Minibinder designs against an actinomycete dimethyladenosine transferase

The target was a protein from Actinomycetes annotated as a dimethyladenosine transferase, possibly just one domain of it. The site combined a helical stretch with neighbouring strands and loops. All structures and changes in binding below were predicted, not measured.

Target sequence: MPSAPRPLRISRDIIVAAPPSAVFSVLANPHRHTDFDGSGTVRNTVWGPDRLGMDDTFKTAMKLFGVHYKIVNTVVEFEADRRIAWCHPGKHRWRYELEEVDGGTRVTETCDFSTSPVRGLLMRTPWPRWNAEGIEKTLPRLKALVENGS

Starting binder, 89 residues: MHYELRIRIEHDGETLKGSVRVDVEGDRARVTVRFSIRNDAEGGEEHELLSFSQEFPRKDSEEVFRNVTKDLREFFEEVEEEVEEDERR

In silico complex, binder last:
Amino acid sequence: MPSAPRPLRISRDIIVAAPPSAVFSVLANPHRHTDFDGSGTVRNTVWGPDRLGMDDTFKTAMKLFGVHYKIVNTVVEFEADRRIAWCHPGKHRWRYELEEVDGGTRVTETCDFSTSPVRGLLMRTPWPRWNAEGIEKTLPRLKALVENGS
Amino acid sequence: MHYELRIRIEHDGETLKGSVRVDVEGDRARVTVRFSIRNDAEGGEEHELLSFSQEFPRKDSEEVFRNVTKDLREFFEEVEEEVEEDERR
Repeated sequence: MPSAPRPLRISRDIIVAAPPSAVFSVLANPHRHTDFDGSGTVRNTVWGPDRLGMDDTFKTAMKLFGVHYKIVNTVVEFEADRRIAWCHPGKHRWRYELEEVDGGTRVTETCDFSTSPVRGLLMRTPWPRWNAEGIEKTLPRLKALVENGS
Repeated sequence: MHYELRIRIEHDGETLKGSVRVDVEGDRARVTVRFSIRNDAEGGEEHELLSFSQEFPRKDSEEVFRNVTKDLREFFEEVEEEVEEDERR
């Protein structure tokens, strides 16, 4: 019996009381990512520019199963003050989309699995659930960070 | 010398593989964790999802292997549960 399709994109949004440029400046600085990461897996940024652009790379120290490692991210979507996404080769994308609204900016964070050639079993791993939980923790932290100006 | 655990699951024409390997040389050891998926369709290609390693003192080899393999097994147990649940729907 076929089951209902699993969603290939996991998204959440939040309203941040700040203009899109203020939110984008935090997202586009990889050295600020540990300030709002809710996944618990991002340890620190090893290197990267202070402001990302299309095709830029940055290196992040990560942790999985108690093992520390480093991974290179590549910016694969970029529209200043509106959208930025990065990925590892052959992996899903992490995307932030910003929409100016009354009261500030709607920030949507998406983990997009549709870009993976092996997404069938990938979607049956714990990673989609872990990613959803991480997004749910990340967005409030990003809101607080931007709204407090820290 | 090395310690190694490999686990795999096949489902709907895809194969997910995970492994933990600890290599010991002198007073140092290195744990390597790998994940890959292969689509088994005609001309199937192996896609490495994640491959990483960390060095540590030789004296910790058995503990590191035990701890990392425990996490890998738990990861794959969850995959098996998801696959079984999906097939029952």

The binder's strands met target V67 to Y69 and P117 to L122, while its helix lay along F65 and R124 to W130. Each design was made from the best one so far, called the template, and compared with it.

E14R/V33L was predicted to make the binder bind far worse. Binder E14, on the second strand, had rested against target G120 and L121 and hydrogen-bonded to the L121 backbone; V33, on the third, had only grazed F65. The variant could not be placed reliably, so no new contacts explained the loss.

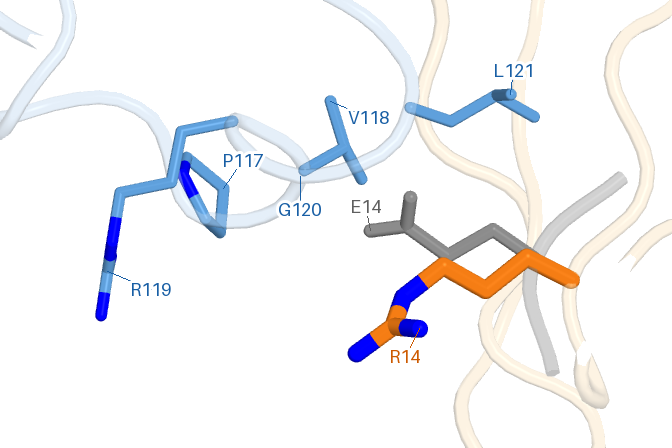
E14R beside target P117 to L121, with the old side chain gray, the new one orange and target residues blue. Each close-up shows one of several predicted models, with close polar atoms joined by dashes; only those that persist from model to model count as bonds in the text.

The E48V/S51D variant was the stronger binder in the prediction and became the template. Neither fourth-strand position had held a steady contact, and afterwards V48 only brushed target P89. Elsewhere, binder E14 gained V118, H47 gained K91 and L49 gained P89, while contacts with L64, F65 and V67 were lost. The benefit may have been indirect, through how the strand sat.

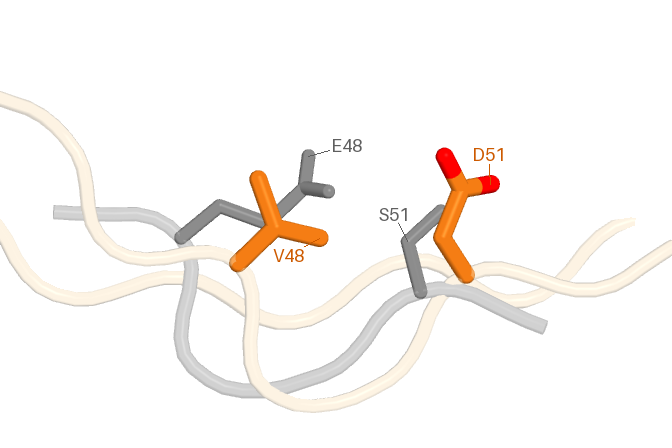
E48V and S51D, with no target residue near enough to be drawn.

D71K/R89Q, set against the template, was computed to be about equivalent and was not kept. Helix position 71 touched target F65 with either charge. At the binder's tail, glutamine gave up a hydrogen bond to S3 and touched P2, but also removed a positive charge near R6, which may have compensated.

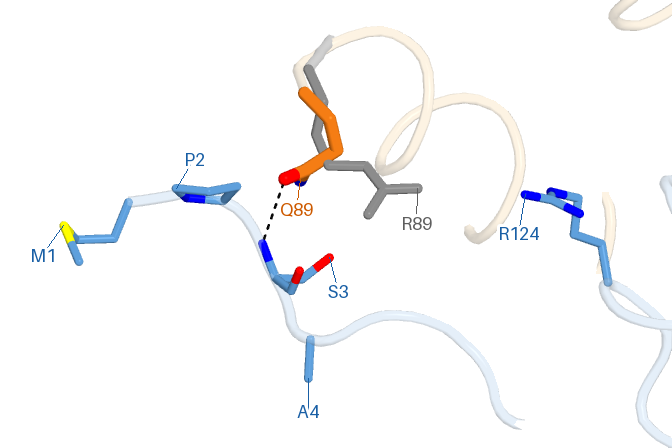
R89Q with target M1 to A4 and R124.

With L16F/L72T, predicted binding suffered badly. Second-strand L16 had skimmed target L121, whereas F16 reached R124, and the smaller, polar T72 in the helix nearly lost F65. The binder shifted, and E14 lost its bond to the G120 backbone. Either substitution could have been responsible.

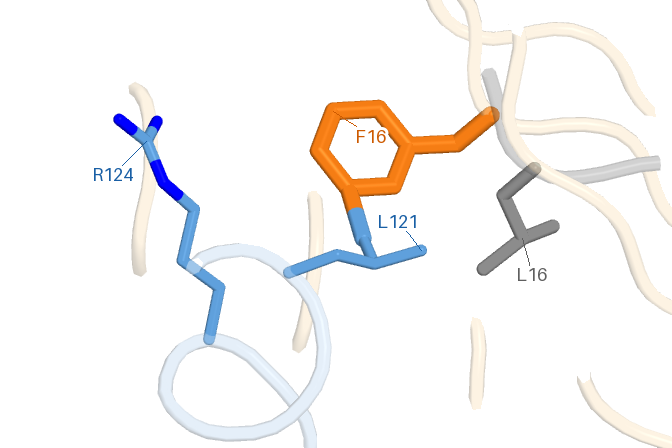
L16F with target L121 and R124.

I37T/Q54M made the modelled binding far weaker. Third-strand I37 had nestled against target V118, L121 and L122, but threonine kept only V118. M54, on the fourth strand, settled against V67, which glutamine had merely grazed. A shorter, polar residue on that hydrophobic patch was the likelier cause.

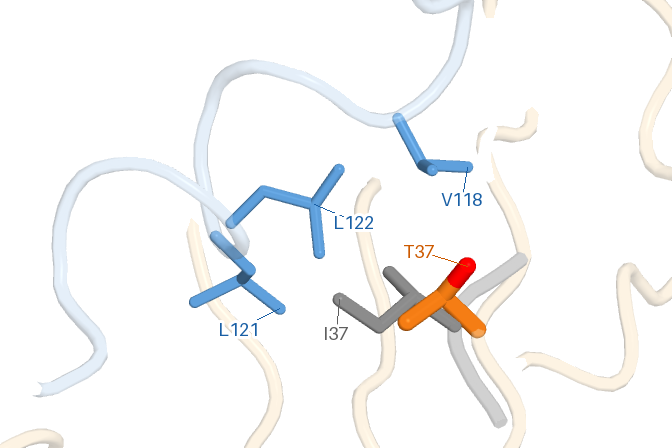
I37T with target V118, L121 and L122.

The L16F/R38V variant was predicted to be much the weaker binder. Third-strand position 38 lost only a faint touch on target V118. F16 again reached R124, the binder again shifted, and the E14 bond to G120 again disappeared. The repetition suggested that the bulky ring was displacing the binder.

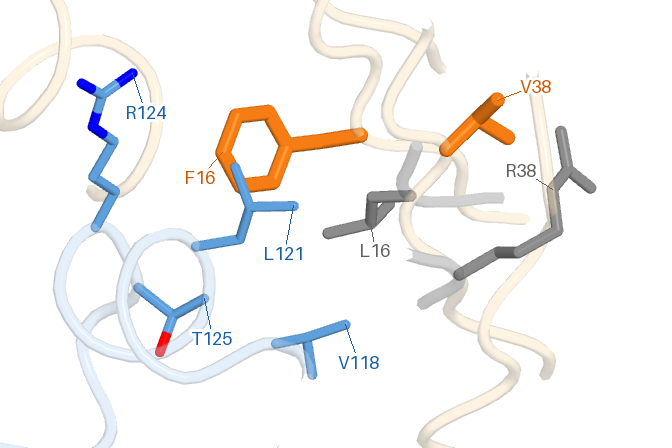
L16F and R38V with target V118, L121, R124 and T125.

E14Y/D86E came out far weaker than the template in the prediction. Helix position 86 kept its salt bridge to target R124. Y14 still lay against V118, G120 and L121 but made neither of glutamate's bonds to the G120 and L121 backbone, and binder N39 lost its bond to P117. Backbone amides at a helix start suit a carboxylate, which tyrosine probably could not replace.

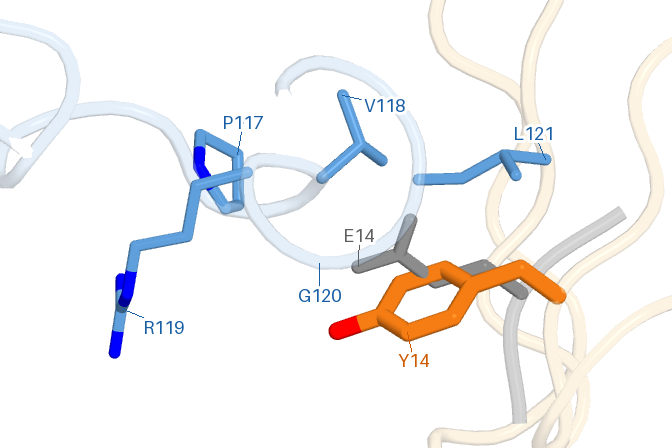
E14Y with target P117 to L121.

As for I37W/F75Y, computed binding fell sharply, and no reliable bound arrangement emerged. Binder I37 had covered the patch around target L121, and helix residue F75 had sat among F65, T125, P126, W127 and W130. Added bulk or a buried hydroxyl may have been unwelcome, but the two substitutions could not be separated.

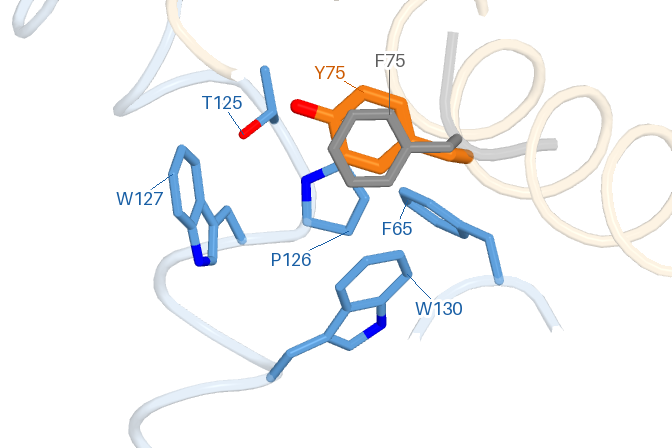
F75Y with target F65, T125, P126, W127 and W130.

H47F/Q54S was predicted to leave binding much as it was, and the template stayed. On the fourth strand, F47 kept histidine's contacts with target K91, P117 and V118, though not G90. S54 gave up only marginal contacts with V67 and H68. Histidine's polar ring atoms therefore seemed dispensable.

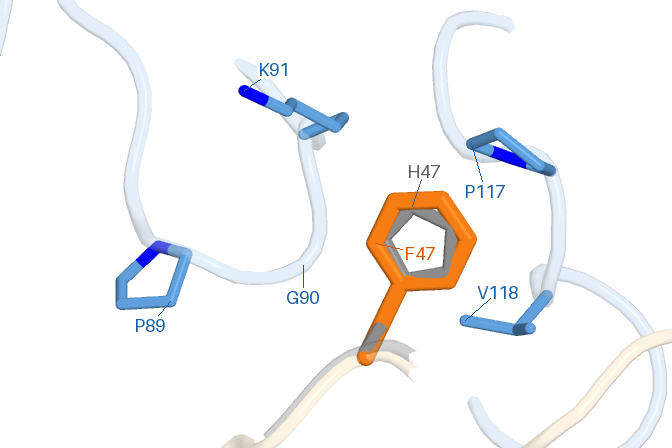
H47F with target P89 to K91, P117 and V118.

The E14I/F52Y variant was modelled as a far weaker binder and could not be positioned with confidence. Isoleucine could not accept E14's hydrogen bonds, while tyrosine added a hydroxyl where fourth-strand F52 had met target V67 and Y69. The result fitted a need for glutamate at 14 without isolating it.

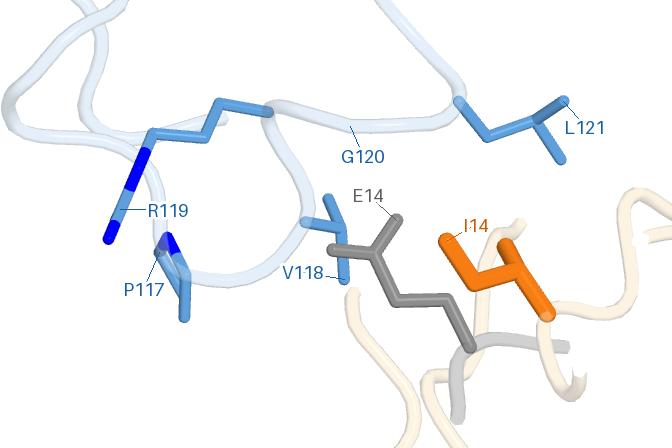
E14I with target P117 to L121.

Relative to the template, E14D/R89V was predicted to be weaker. Binder D14 touched only target L121 and made no backbone bonds, while V89 traded S3 for P2. Aspartate kept the charge but, one carbon shorter, apparently lacked the reach. The loss was milder than with the earlier substitutions at 14.

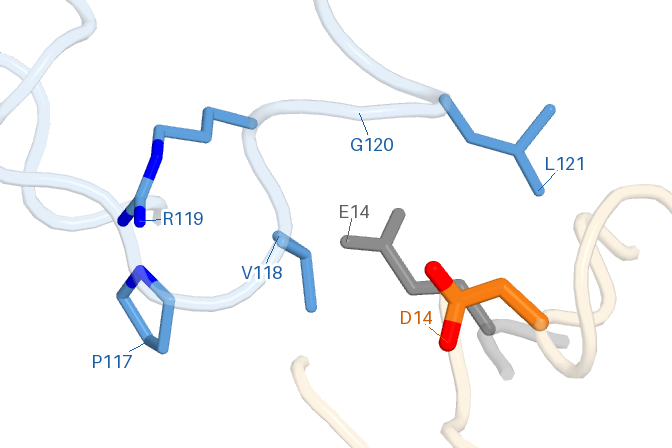
E14D with target P117 to L121.

In the case of I37V/F75V, expected binding dropped steeply. Binder V37 no longer reached target L122, and V75 lost F65 and W127. Both remained hydrophobic, so the likely problem was that smaller side chains left these surfaces poorly filled.

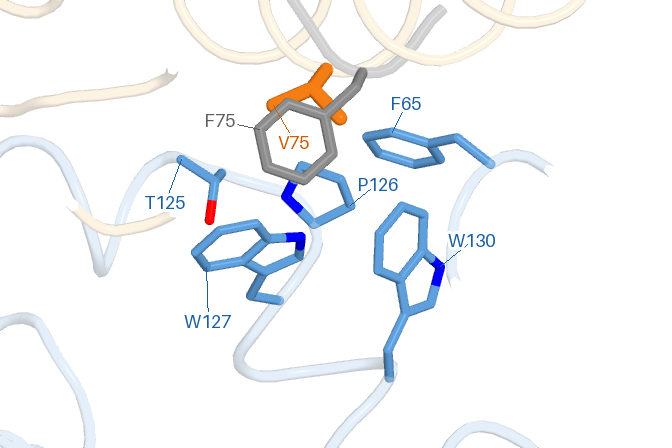
F75V with target F65, T125, P126, W127 and W130.

E14L/N67A made the binder far worse by prediction. Helix position 67 had no steady target contact before or after. L14 touched target V118, G120 and L121 as glutamate had, but without the backbone bonds. This pointed to the hydrogen bonds, rather than surface coverage, as glutamate's main contribution.

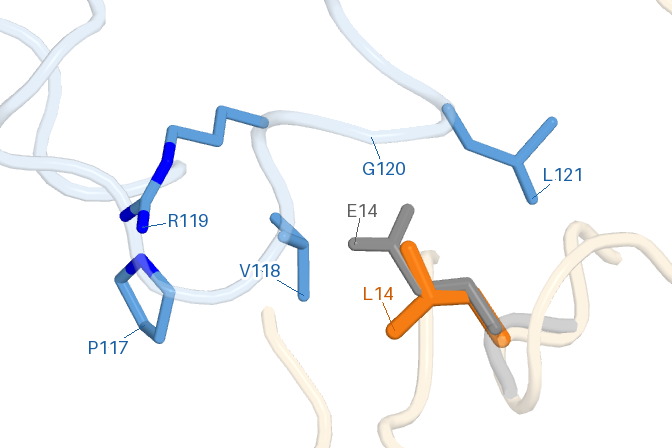
E14L with target P117 to L121.

The E82V/R89Q variant was computed to be neither stronger nor weaker and was set aside. In the helix, V82 still leaned on target R124 but lost the salt bridge to R6, and Q89 only brushed S3. Binder D86 picked up a bridge to R6, perhaps covering the loss.

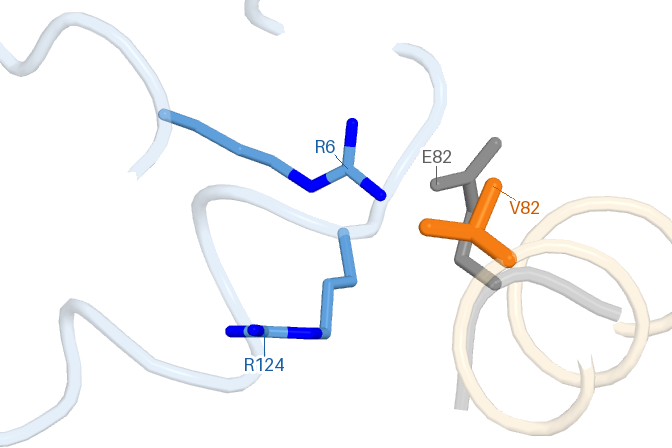
E82V with target R6 and R124.

Beside the template, F75K/E82R was far weaker in the model. Binder K75 kept target F65 and W130 but lost T125, P126 and W127, and R82 replaced the bridge to R6 with like charges close together. A charge among aromatic rings and repulsion from arginine could both have contributed.

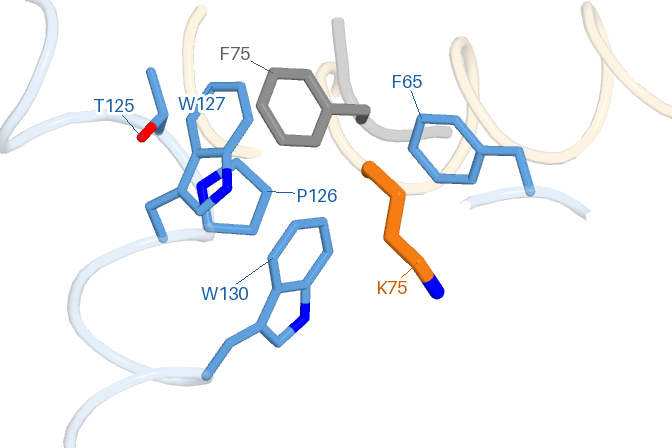
F75K with target F65, T125, P126, W127 and W130.

With H47Y/L72F, predicted binding improved, and the design became the template. Binder Y47 kept all of histidine's contacts, with target G90, K91, P117 and V118. F72 stayed against F65, which binder L50 and F76 now also touched. Closer aromatic packing around F65 was a plausible reason, though neither substitution was tested alone.

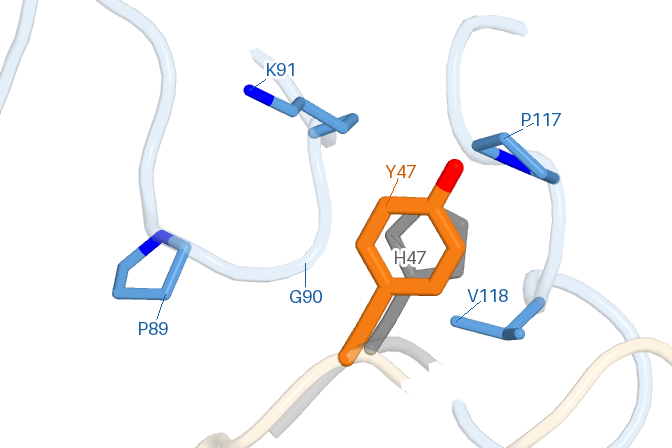
H47Y with target P89 to K91, P117 and V118.

That design, H47Y/E48V/S51D/L72F relative to the start, was the best overall, with a confidently modelled interface and better predicted binding than the starting binder.

Final sequence: MHYELRIRIEHDGETLKGSVRVDVEGDRARVTVRFSIRNDAEGGEEYVLLDFSQEFPRKDSEEVFRNVTKDFREFFEEVEEEVEEDERR

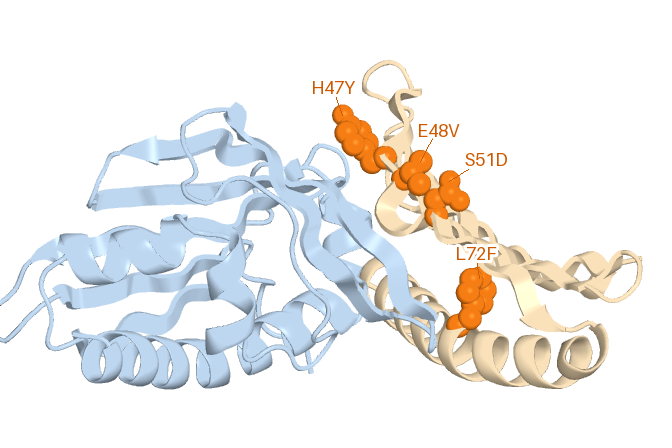
The final complex, target pale blue and binder pale orange, with side chains that differ from the start as orange spheres.

Since substitutions came in pairs, preferences at single positions remained inferences. The predictions favored glutamate at binder position 14, long enough to bond to the backbone of target G120 and L121. They favored isoleucine at 37 against V118, L121 and L122, phenylalanine at 75 among F65, P126, W127 and W130, and a ring at 47 near K91 and P117. Target F65 appeared to want hydrophobic neighbours, including phenylalanine at 72. Acidic helix residues suited R6, R124 and R129, although positions 54, 71 and 89 tolerated change, as did valine at 82. The predictions argued against replacing E14, placing phenylalanine at 16, shrinking or enlarging 37 and 75, and introducing positive charge at 75 or 82.